Design review: a helical minibinder for a Bacillus DUF2283 protein

This site on a Bacillus DUF2283 domain-containing protein poses a mixed chemical problem. Its strands expose methionines and aromatic rings among acidic side chains and lysines, so a binder must cover nonpolar surface while accommodating the charges around it. The starting design, a 92-residue minibinder, meets the site with two helices.

Target sequence: MNLITYDKEAKMGYIHLIPLYSNSHIEFTDELDENPKIMLDIDNQGRIVGIELFGELSNLLKEFVKQKKIYRKKMYEDKKIYSFRINSNSYLKTISLKGITFYFADEMYKEFLGFDIVEIEPYDKYVLDSMSY

Starting binder sequence: GKAEIREQFRINLIQIRRLYRKVMIAVPDPNPSDEIIELKSQLRKAARRIVDLSDAHEASDDEEELQKLLDQLKEVRKEVEKLSEQLDEARQ

Computed backbone of the complex, before any changes:
């Protein structure tokens, strides 16, 4: 299963934060308030399990489609976190939601840079490690 | 008013995006039939239409235009729902 998908014709891209057996486990879906081009799938445990990039933002995912490892493990305040980055640009703004921190390069939350899984306890550590460098 | 039209547009757009992911991204087709290939092609075109409608909706502040765009989005939603059912049947 590919963790990241990108469809140029549809202008849609998707990041699976963890492998899913079925989207039937998605309890609800809603837009990120600061940027409606980013949509979050949330499961019945209240976890963000998927991120959709809609429209022109989807182009950011083109080069990641075949990657089986998407996270880099980092230490933050003596705590292991799992980090996904589109590029190496410096961030200006963040949004923290449900244990995930989303990073943006601009004041208007349009230049998405990626996310960190900061509260890892709701996620299976072995699964996250298997998708990590 | 405009606020109600914008909210209805947002709700419909979220439902289409969710349904598209359910049928196009969550379900693998390793050896798809010609029918599955064609249905997926039509779904991609419909998805492109909702992106274009969303861009036009964001760019507009004219109530009549916003209502017209909402009506078009609802037509695309019906099409995506129909194609999704056909795709499910073709996969059985």
């Amino acid at each position: 299963m590919n963790l990241i998908t990108y469809d140029k014709e549809a202008k849609m891209g998707y990041i699976h934060l963890i492998p899913l057996y079925s989207n039937s486990h998605i309890e609800f879906t809603d837009e990120l308030d600061e940027n409606p081009k980013i949509m979050l799938d949330i499961d019945n445990q209240g976890r963000i399990v998927g991120i959709e990039l809609f429209g022109e933002l989807s182009n950011l995912l083109k080069e990641f489609v075949k990657q089986k490892k998407i996270y880099r493990k980092k230490m933050y305040e003596d705590k292991k976190i799992y980090s996904f980055r589109i590029n190496s640009n410096s961030y200006l703004k963040t949004i923290s939601l449900k244990g995930i921190t989303f990073y943006f390069a601009d004041e208007m939350y349009k230049e998405f840079l990626g996310f960190d899984i900061v509260e890892i306890e709701p996620y299976d550590k072995y699964v996250l490690d298997s998708m990590s460098y | 008013g405009k606020a109600e039209i914008r909210e209805q547009f947002r709700i419909n757009l979220i439902q289409i995006r969710r349904l598209y992911r359910k049928v196009m991204i969550a379900v693998p087709d390793p050896n798809p039939s010609d029918e599955i290939i064609e249905l997926k092609s039509q779904l991609r075109k419909a998805a492109r239409r909702i992106v274009d409608l969303s861009d036009a909706h964001e760019a507009s502040d004219d109530e009549e235009e916003l209502q017209k765009l909402l009506d078009q989005l609802k037509e695309v939603r019906k099409e995506v729902e129909k194609l999704s059912e056909q795709l499910d049947e073709a996969r059985q």

All structures and binding effects here are computed, not measured, and may be mistaken. Each swap is made in the binder, and each mutant is compared with the working design, meaning the best so far.

The p.Ile50Ala and p.Val51Arg mutant, set against the starting design, is predicted to be a far weaker binder. In the second helix, Ala50 loses isoleucine's packing against target Met12 and Phe54, while Arg51 gives up target Gly55 and brings positive charge near target Lys11. Lost packing and repulsion could both contribute.

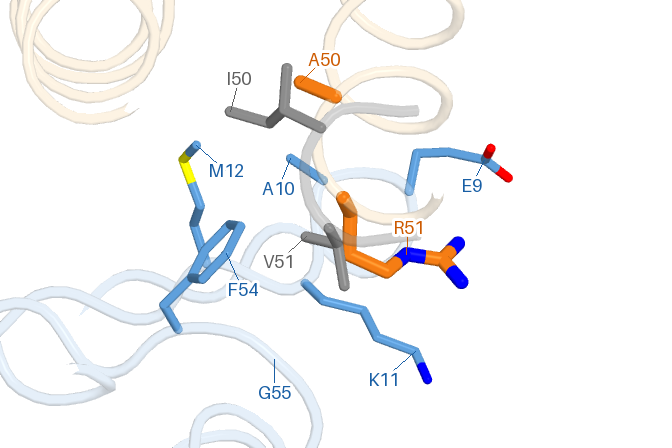
Swaps p.Ile50Ala and p.Val51Arg near target Lys11, Met12 and Phe54, with old side chains gray, new ones orange and target residues blue. Throughout, dashed lines are the polar contacts of just the one model drawn; the description keeps to bonds found in a majority of the models.

If p.Arg21Phe with p.Lys45Arg is tested, it is expected to come out about level with the working design. In the first helix, Arg21 forms salt bridges with target Asp41 and Glu52 and a hydrogen bond to Thr29. Phenylalanine loses these, keeps target Tyr14 and adds His16 and Ile26, so new packing may offset the polar losses. Binder position 45 only grazes target Glu9 either way. Neither swap is kept.

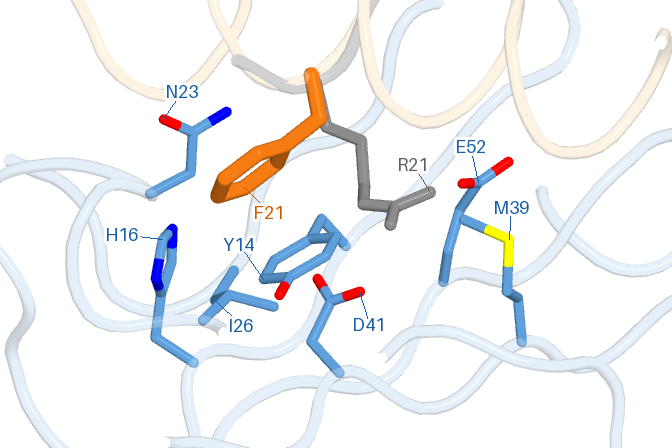
Swap p.Arg21Phe among target Tyr14, His16, Ile26, Asp41 and Glu52.

The short version for p.Val51Ile: worse predicted binding. Isoleucine still lies against target Lys11 and Phe54 but trades Gly55 for Ala10, and binder Leu13 loses target Phe54. One extra carbon may be enough to disturb a close fit.

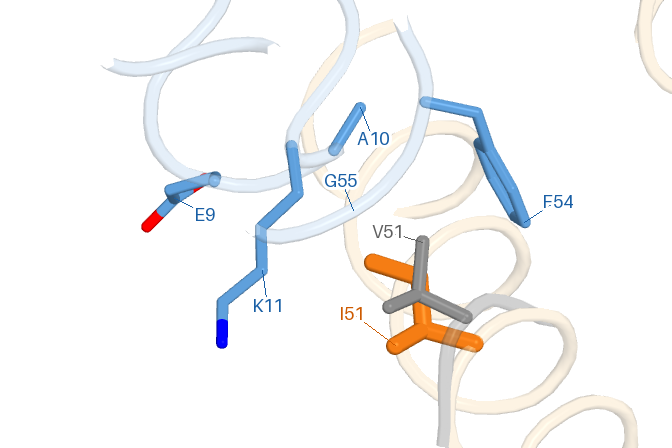
Swap p.Val51Ile beside target Ala10, Lys11, Phe54 and Gly55.

The swap p.Pro28Glu appears beneficial to modelled binding. Proline, in a binder loop, has no lasting contact with the target, whereas glutamate brushes target Met1 and Asn2. Binder Arg21 also loses its hydrogen bond to target Thr29. These contacts do not explain the gain, though altered loop flexibility might. This mutant becomes the working design.

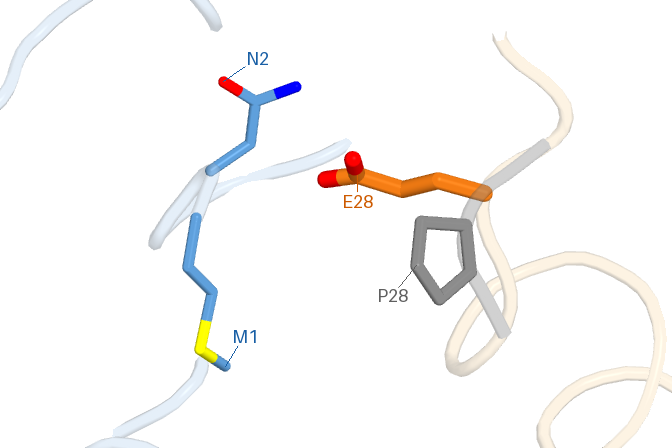
Swap p.Pro28Glu with target Met1 and Asn2.

On a quick pass, p.Arg48Val with p.Ile50Leu seems to hurt predicted binding. Arg48, in the second helix, hydrogen-bonds to the backbone of target Glu9 and lies along Lys11; valine merely rests against Glu9. Leu50 holds target Phe54 but no longer reaches Met12. Either loss could be responsible.

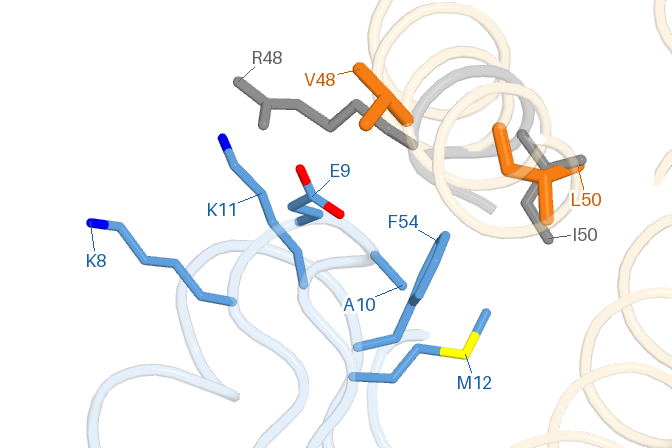
Swaps p.Arg48Val and p.Ile50Leu near target Glu9, Lys11, Met12 and Phe54.

The p.Leu13Gly and p.Ile14Met mutant is computed to be a weaker binder than the working design. Gly13 removes the first helix's leucine contact with target Phe54 and may loosen the helix itself. Met14 retains target Glu31 and Met39 while exchanging Thr29 for Asp30. The two effects cannot be separated.

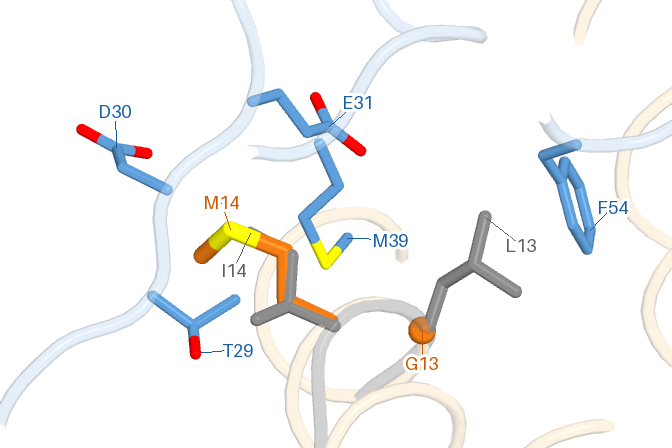
Swaps p.Leu13Gly and p.Ile14Met near target Glu31, Met39 and Phe54.

If p.Arg48Lys is tested, the prediction puts it behind the working design. Lysine keeps the charge but only skims target Glu9, losing the backbone hydrogen bond and the packing against target Lys11. This suggests that arginine's reach and branched hydrogen-bonding tip matter more than charge alone.

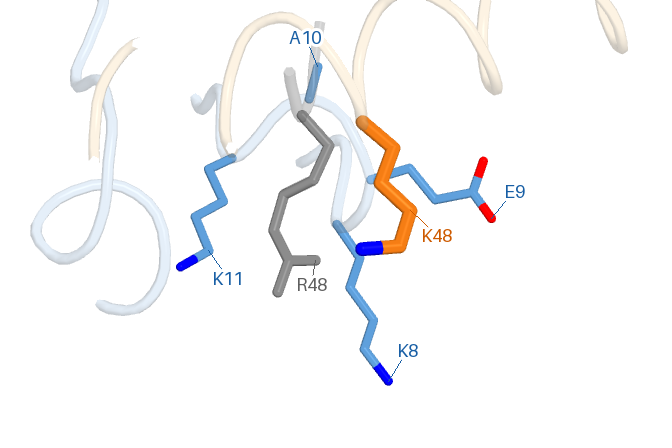
Swap p.Arg48Lys beside target Lys8, Glu9, Ala10 and Lys11.

In short, p.Ile25Phe is expected to bind worse. Isoleucine, late in the first helix, contacts only target Tyr14, and the ring adds Thr5, Asp7 and Met12. However, binder Arg17 loses its hydrogen bond to the backbone of target Pro36, and binder Arg44 its packing on target Asp7. The added bulk may shift how the helices sit.

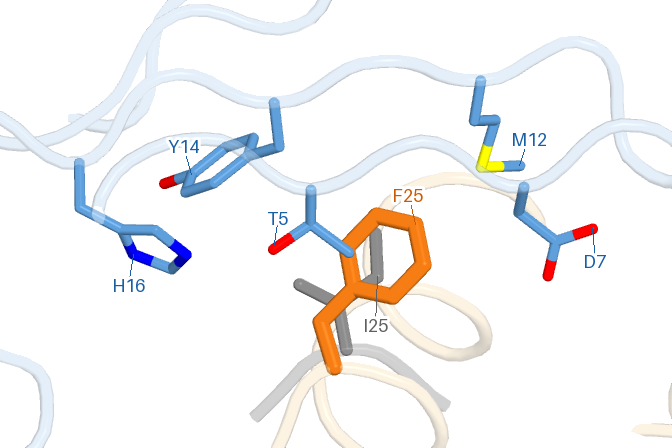
Swap p.Ile25Phe among target Thr5, Asp7, Met12 and Tyr14.

The swap p.Ser54Gly appears highly detrimental to predicted binding. In the working design, this second-helix serine hydrogen-bonds to target Lys37 and touches Phe54. Glycine does neither, and binder Arg17 loses its links to target Glu31 and Pro36. Both the missing side chain and glycine's flexibility are plausible causes.

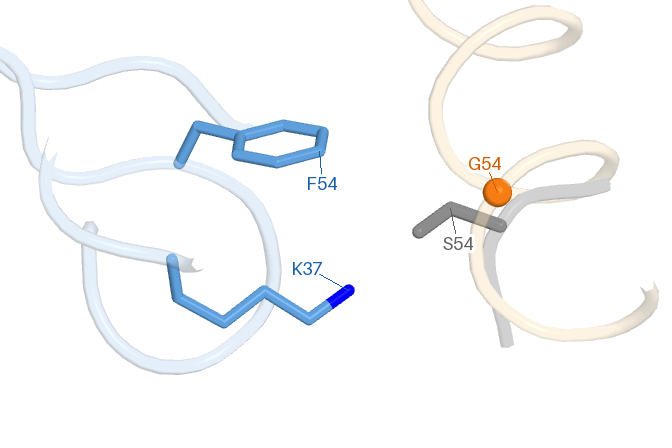
Swap p.Ser54Gly with target Lys37 and Phe54.

At a glance, p.Asp55Phe seems to hurt modelled binding badly. The second-helix aspartate forms a salt bridge with target Lys37, while phenylalanine finds no stable partner. The swap probably exchanges a useful charge pair for an exposed nonpolar ring.

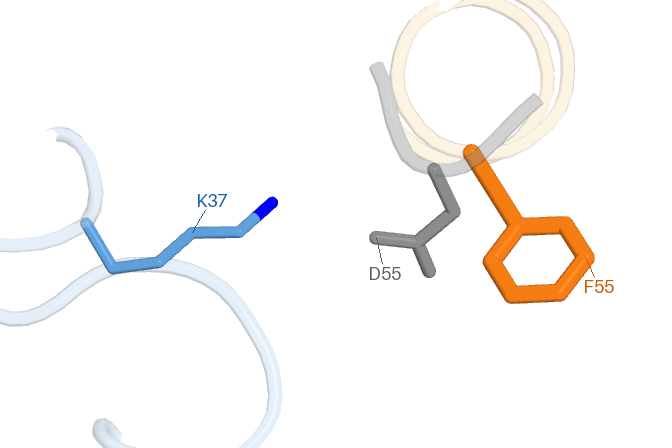
Swap p.Asp55Phe with target Lys37.

The p.Arg17Val mutant, set against the working design, is a weaker binder by prediction. From the first helix, valine preserves packing against target Met39, Glu52 and Phe54. It cannot replace arginine's salt bridges to target Glu31 and Glu52 or its hydrogen bond to the Pro36 backbone, which likely accounts for the decline.

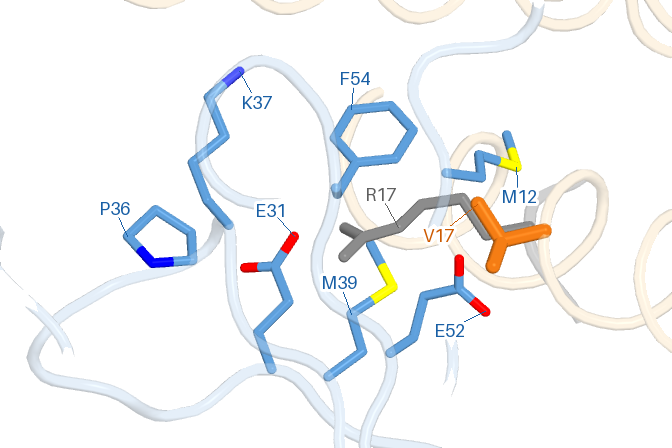
Swap p.Arg17Val among target Glu31, Pro36, Met39, Glu52 and Phe54.

If tested, p.Arg44His is expected to trail the working design. Arg44, in the second helix, lies against target Asp7 and Glu9 and forms a salt bridge with Asp7. Histidine keeps only the Glu9 contact, presumably because it is shorter and mostly uncharged.

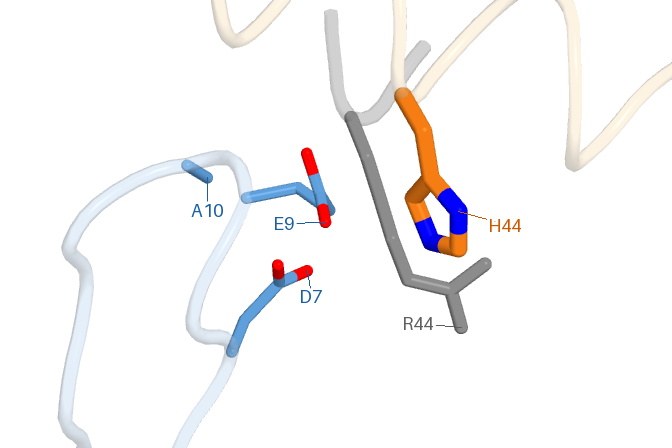
Swap p.Arg44His beside target Asp7, Glu9 and Ala10.

The short version for p.Arg10Val with p.Ile25Val: much worse predicted binding. Val10, in the first helix, forfeits salt bridges to target Asp30 and Glu31, and binder Arg17 loses its own bridge to Glu31. Val25 still meets target Tyr14. The contacts point toward position 10, but no mutant isolates it.

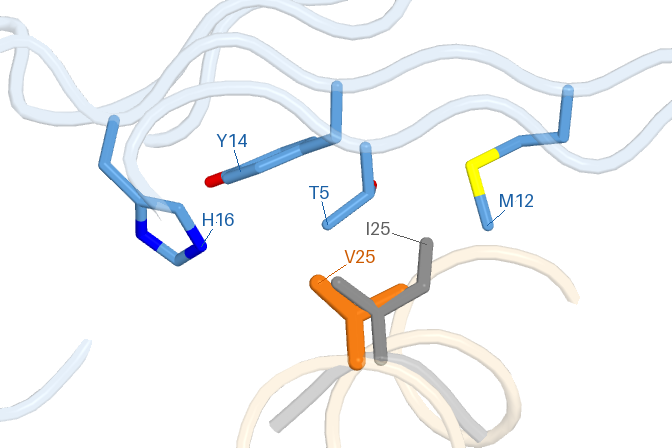
Swap p.Ile25Val near target Thr5, Met12, Tyr14 and His16.

Together, p.Lys45Glu and p.Arg48Lys appear detrimental to computed binding. Glu45 loses a marginal contact with target Glu9. Lys48 rests against that residue but again lacks the backbone hydrogen bond. Since p.Arg48Lys alone is also unfavorable, this says little about position 45.

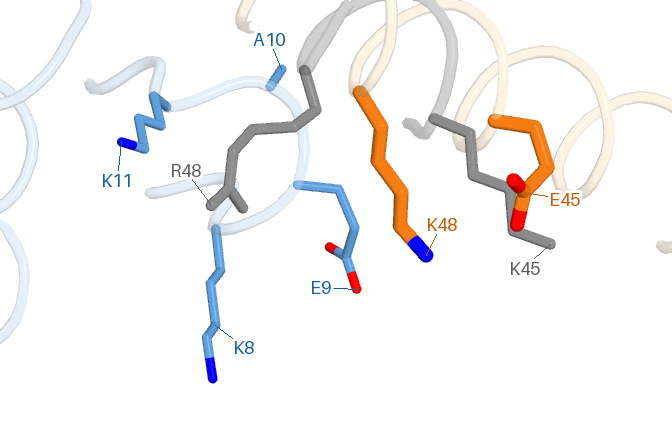
Swaps p.Lys45Glu and p.Arg48Lys near target Lys8, Glu9 and Lys11.

On a quick pass, p.Ile14Met with p.Val51Ser seems to weaken predicted binding greatly. Met14 keeps target Met39 but loses Thr29 and Glu31. Ser51 places a hydroxyl by target Lys11 and Phe54 and, like arginine and isoleucine there, loses target Gly55. Valine's shape may suit that spot best, although either swap could drive the result.

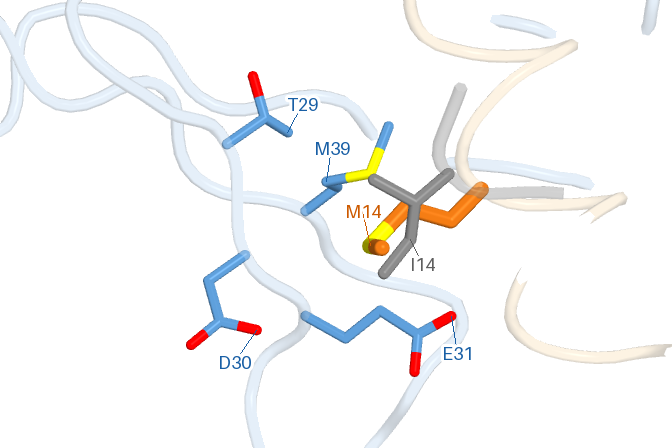
Swap p.Ile14Met beside target Thr29, Asp30, Glu31 and Met39.

The p.Arg48Glu mutant is modelled as a weaker binder than the working design. Glutamate removes a positive charge near target Lys11 but sets a negative one by target Glu9. It also loses the backbone hydrogen bond and Lys11 packing, as does every replacement tried here, making those the likeliest common cause.

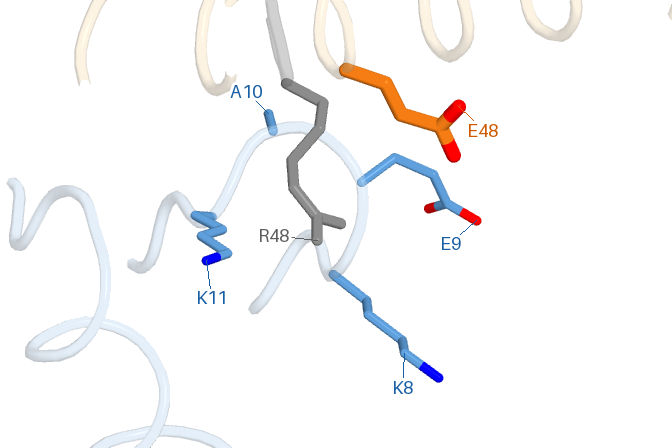
Swap p.Arg48Glu beside target Lys8, Glu9, Ala10 and Lys11.

If p.Arg18Lys with p.Ala26Ser is tested, it is predicted to come out ahead of the working design. Both sit in the first helix. Lys18 stays against target Thr29 but drops arginine's hydrogen bonds to Thr29 and the Ile26 backbone, while Ser26 gains a faint contact with target Leu20. The contacts leave the improvement unexplained, and neither swap can be credited alone. Both are kept.

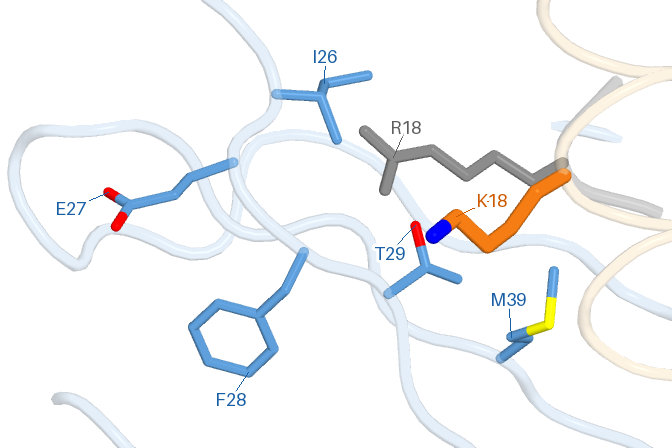
Swap p.Arg18Lys near target Ile26, Thr29 and Met39.

The best design overall carries p.Arg18Lys, p.Ala26Ser and p.Pro28Glu. It is predicted to bind far better than the starting design, and its interface is modelled with confidence.

Final binder sequence: GKAEIREQFRINLIQIRKLYRKVMISVEDPNPSDEIIELKSQLRKAARRIVDLSDAHEASDDEEELQKLLDQLKEVRKEVEKLSEQLDEARQ

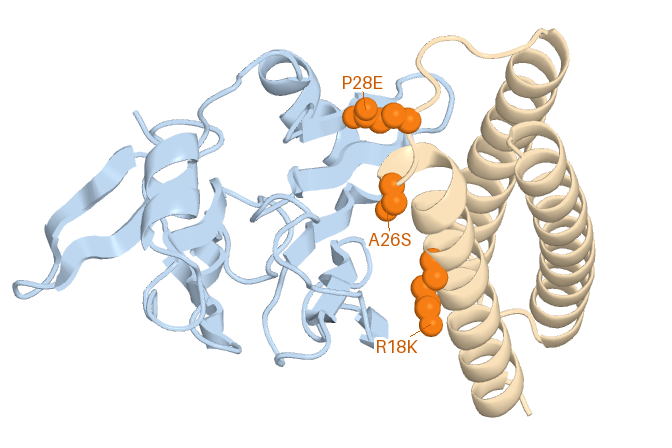
The final complex, with the target pale blue, the binder pale orange and the side chains from p.Arg18Lys, p.Ala26Ser and p.Pro28Glu as orange spheres.

The predictions favor a closely fitted nonpolar center bordered by matched charges. Binder Leu13, Ile50, Val51 and the small, polar Ser54 cover target Phe54, while binder Ile14 and Ile25 meet target Met39 and Tyr14, respectively. Around them, arginine is preferred at binder position 17 for target Glu31 and Glu52, at 44 for target Asp7, and at 48 for the backbone of target Glu9. Binder Arg10 pairs with target Asp30 and Glu31, and binder Asp55 and Glu58 with target Lys37. Support for binder positions 10, 13, 14 and 50 comes only from paired swaps, and 58 is untested.

The predicted gains lie at the periphery, with binder Glu28 and the Lys18 and Ser26 pair, and position 21 appears to tolerate an aromatic ring. The predictions disfavor extra bulk at binder positions 25 and 51, glycine at 54, a nonpolar ring at 55, and even lysine at 48. New contacts alone are a poor guide: a hydrogen bond from binder Tyr20 to target Asp7 appears repeatedly, always in mutants predicted to bind worse.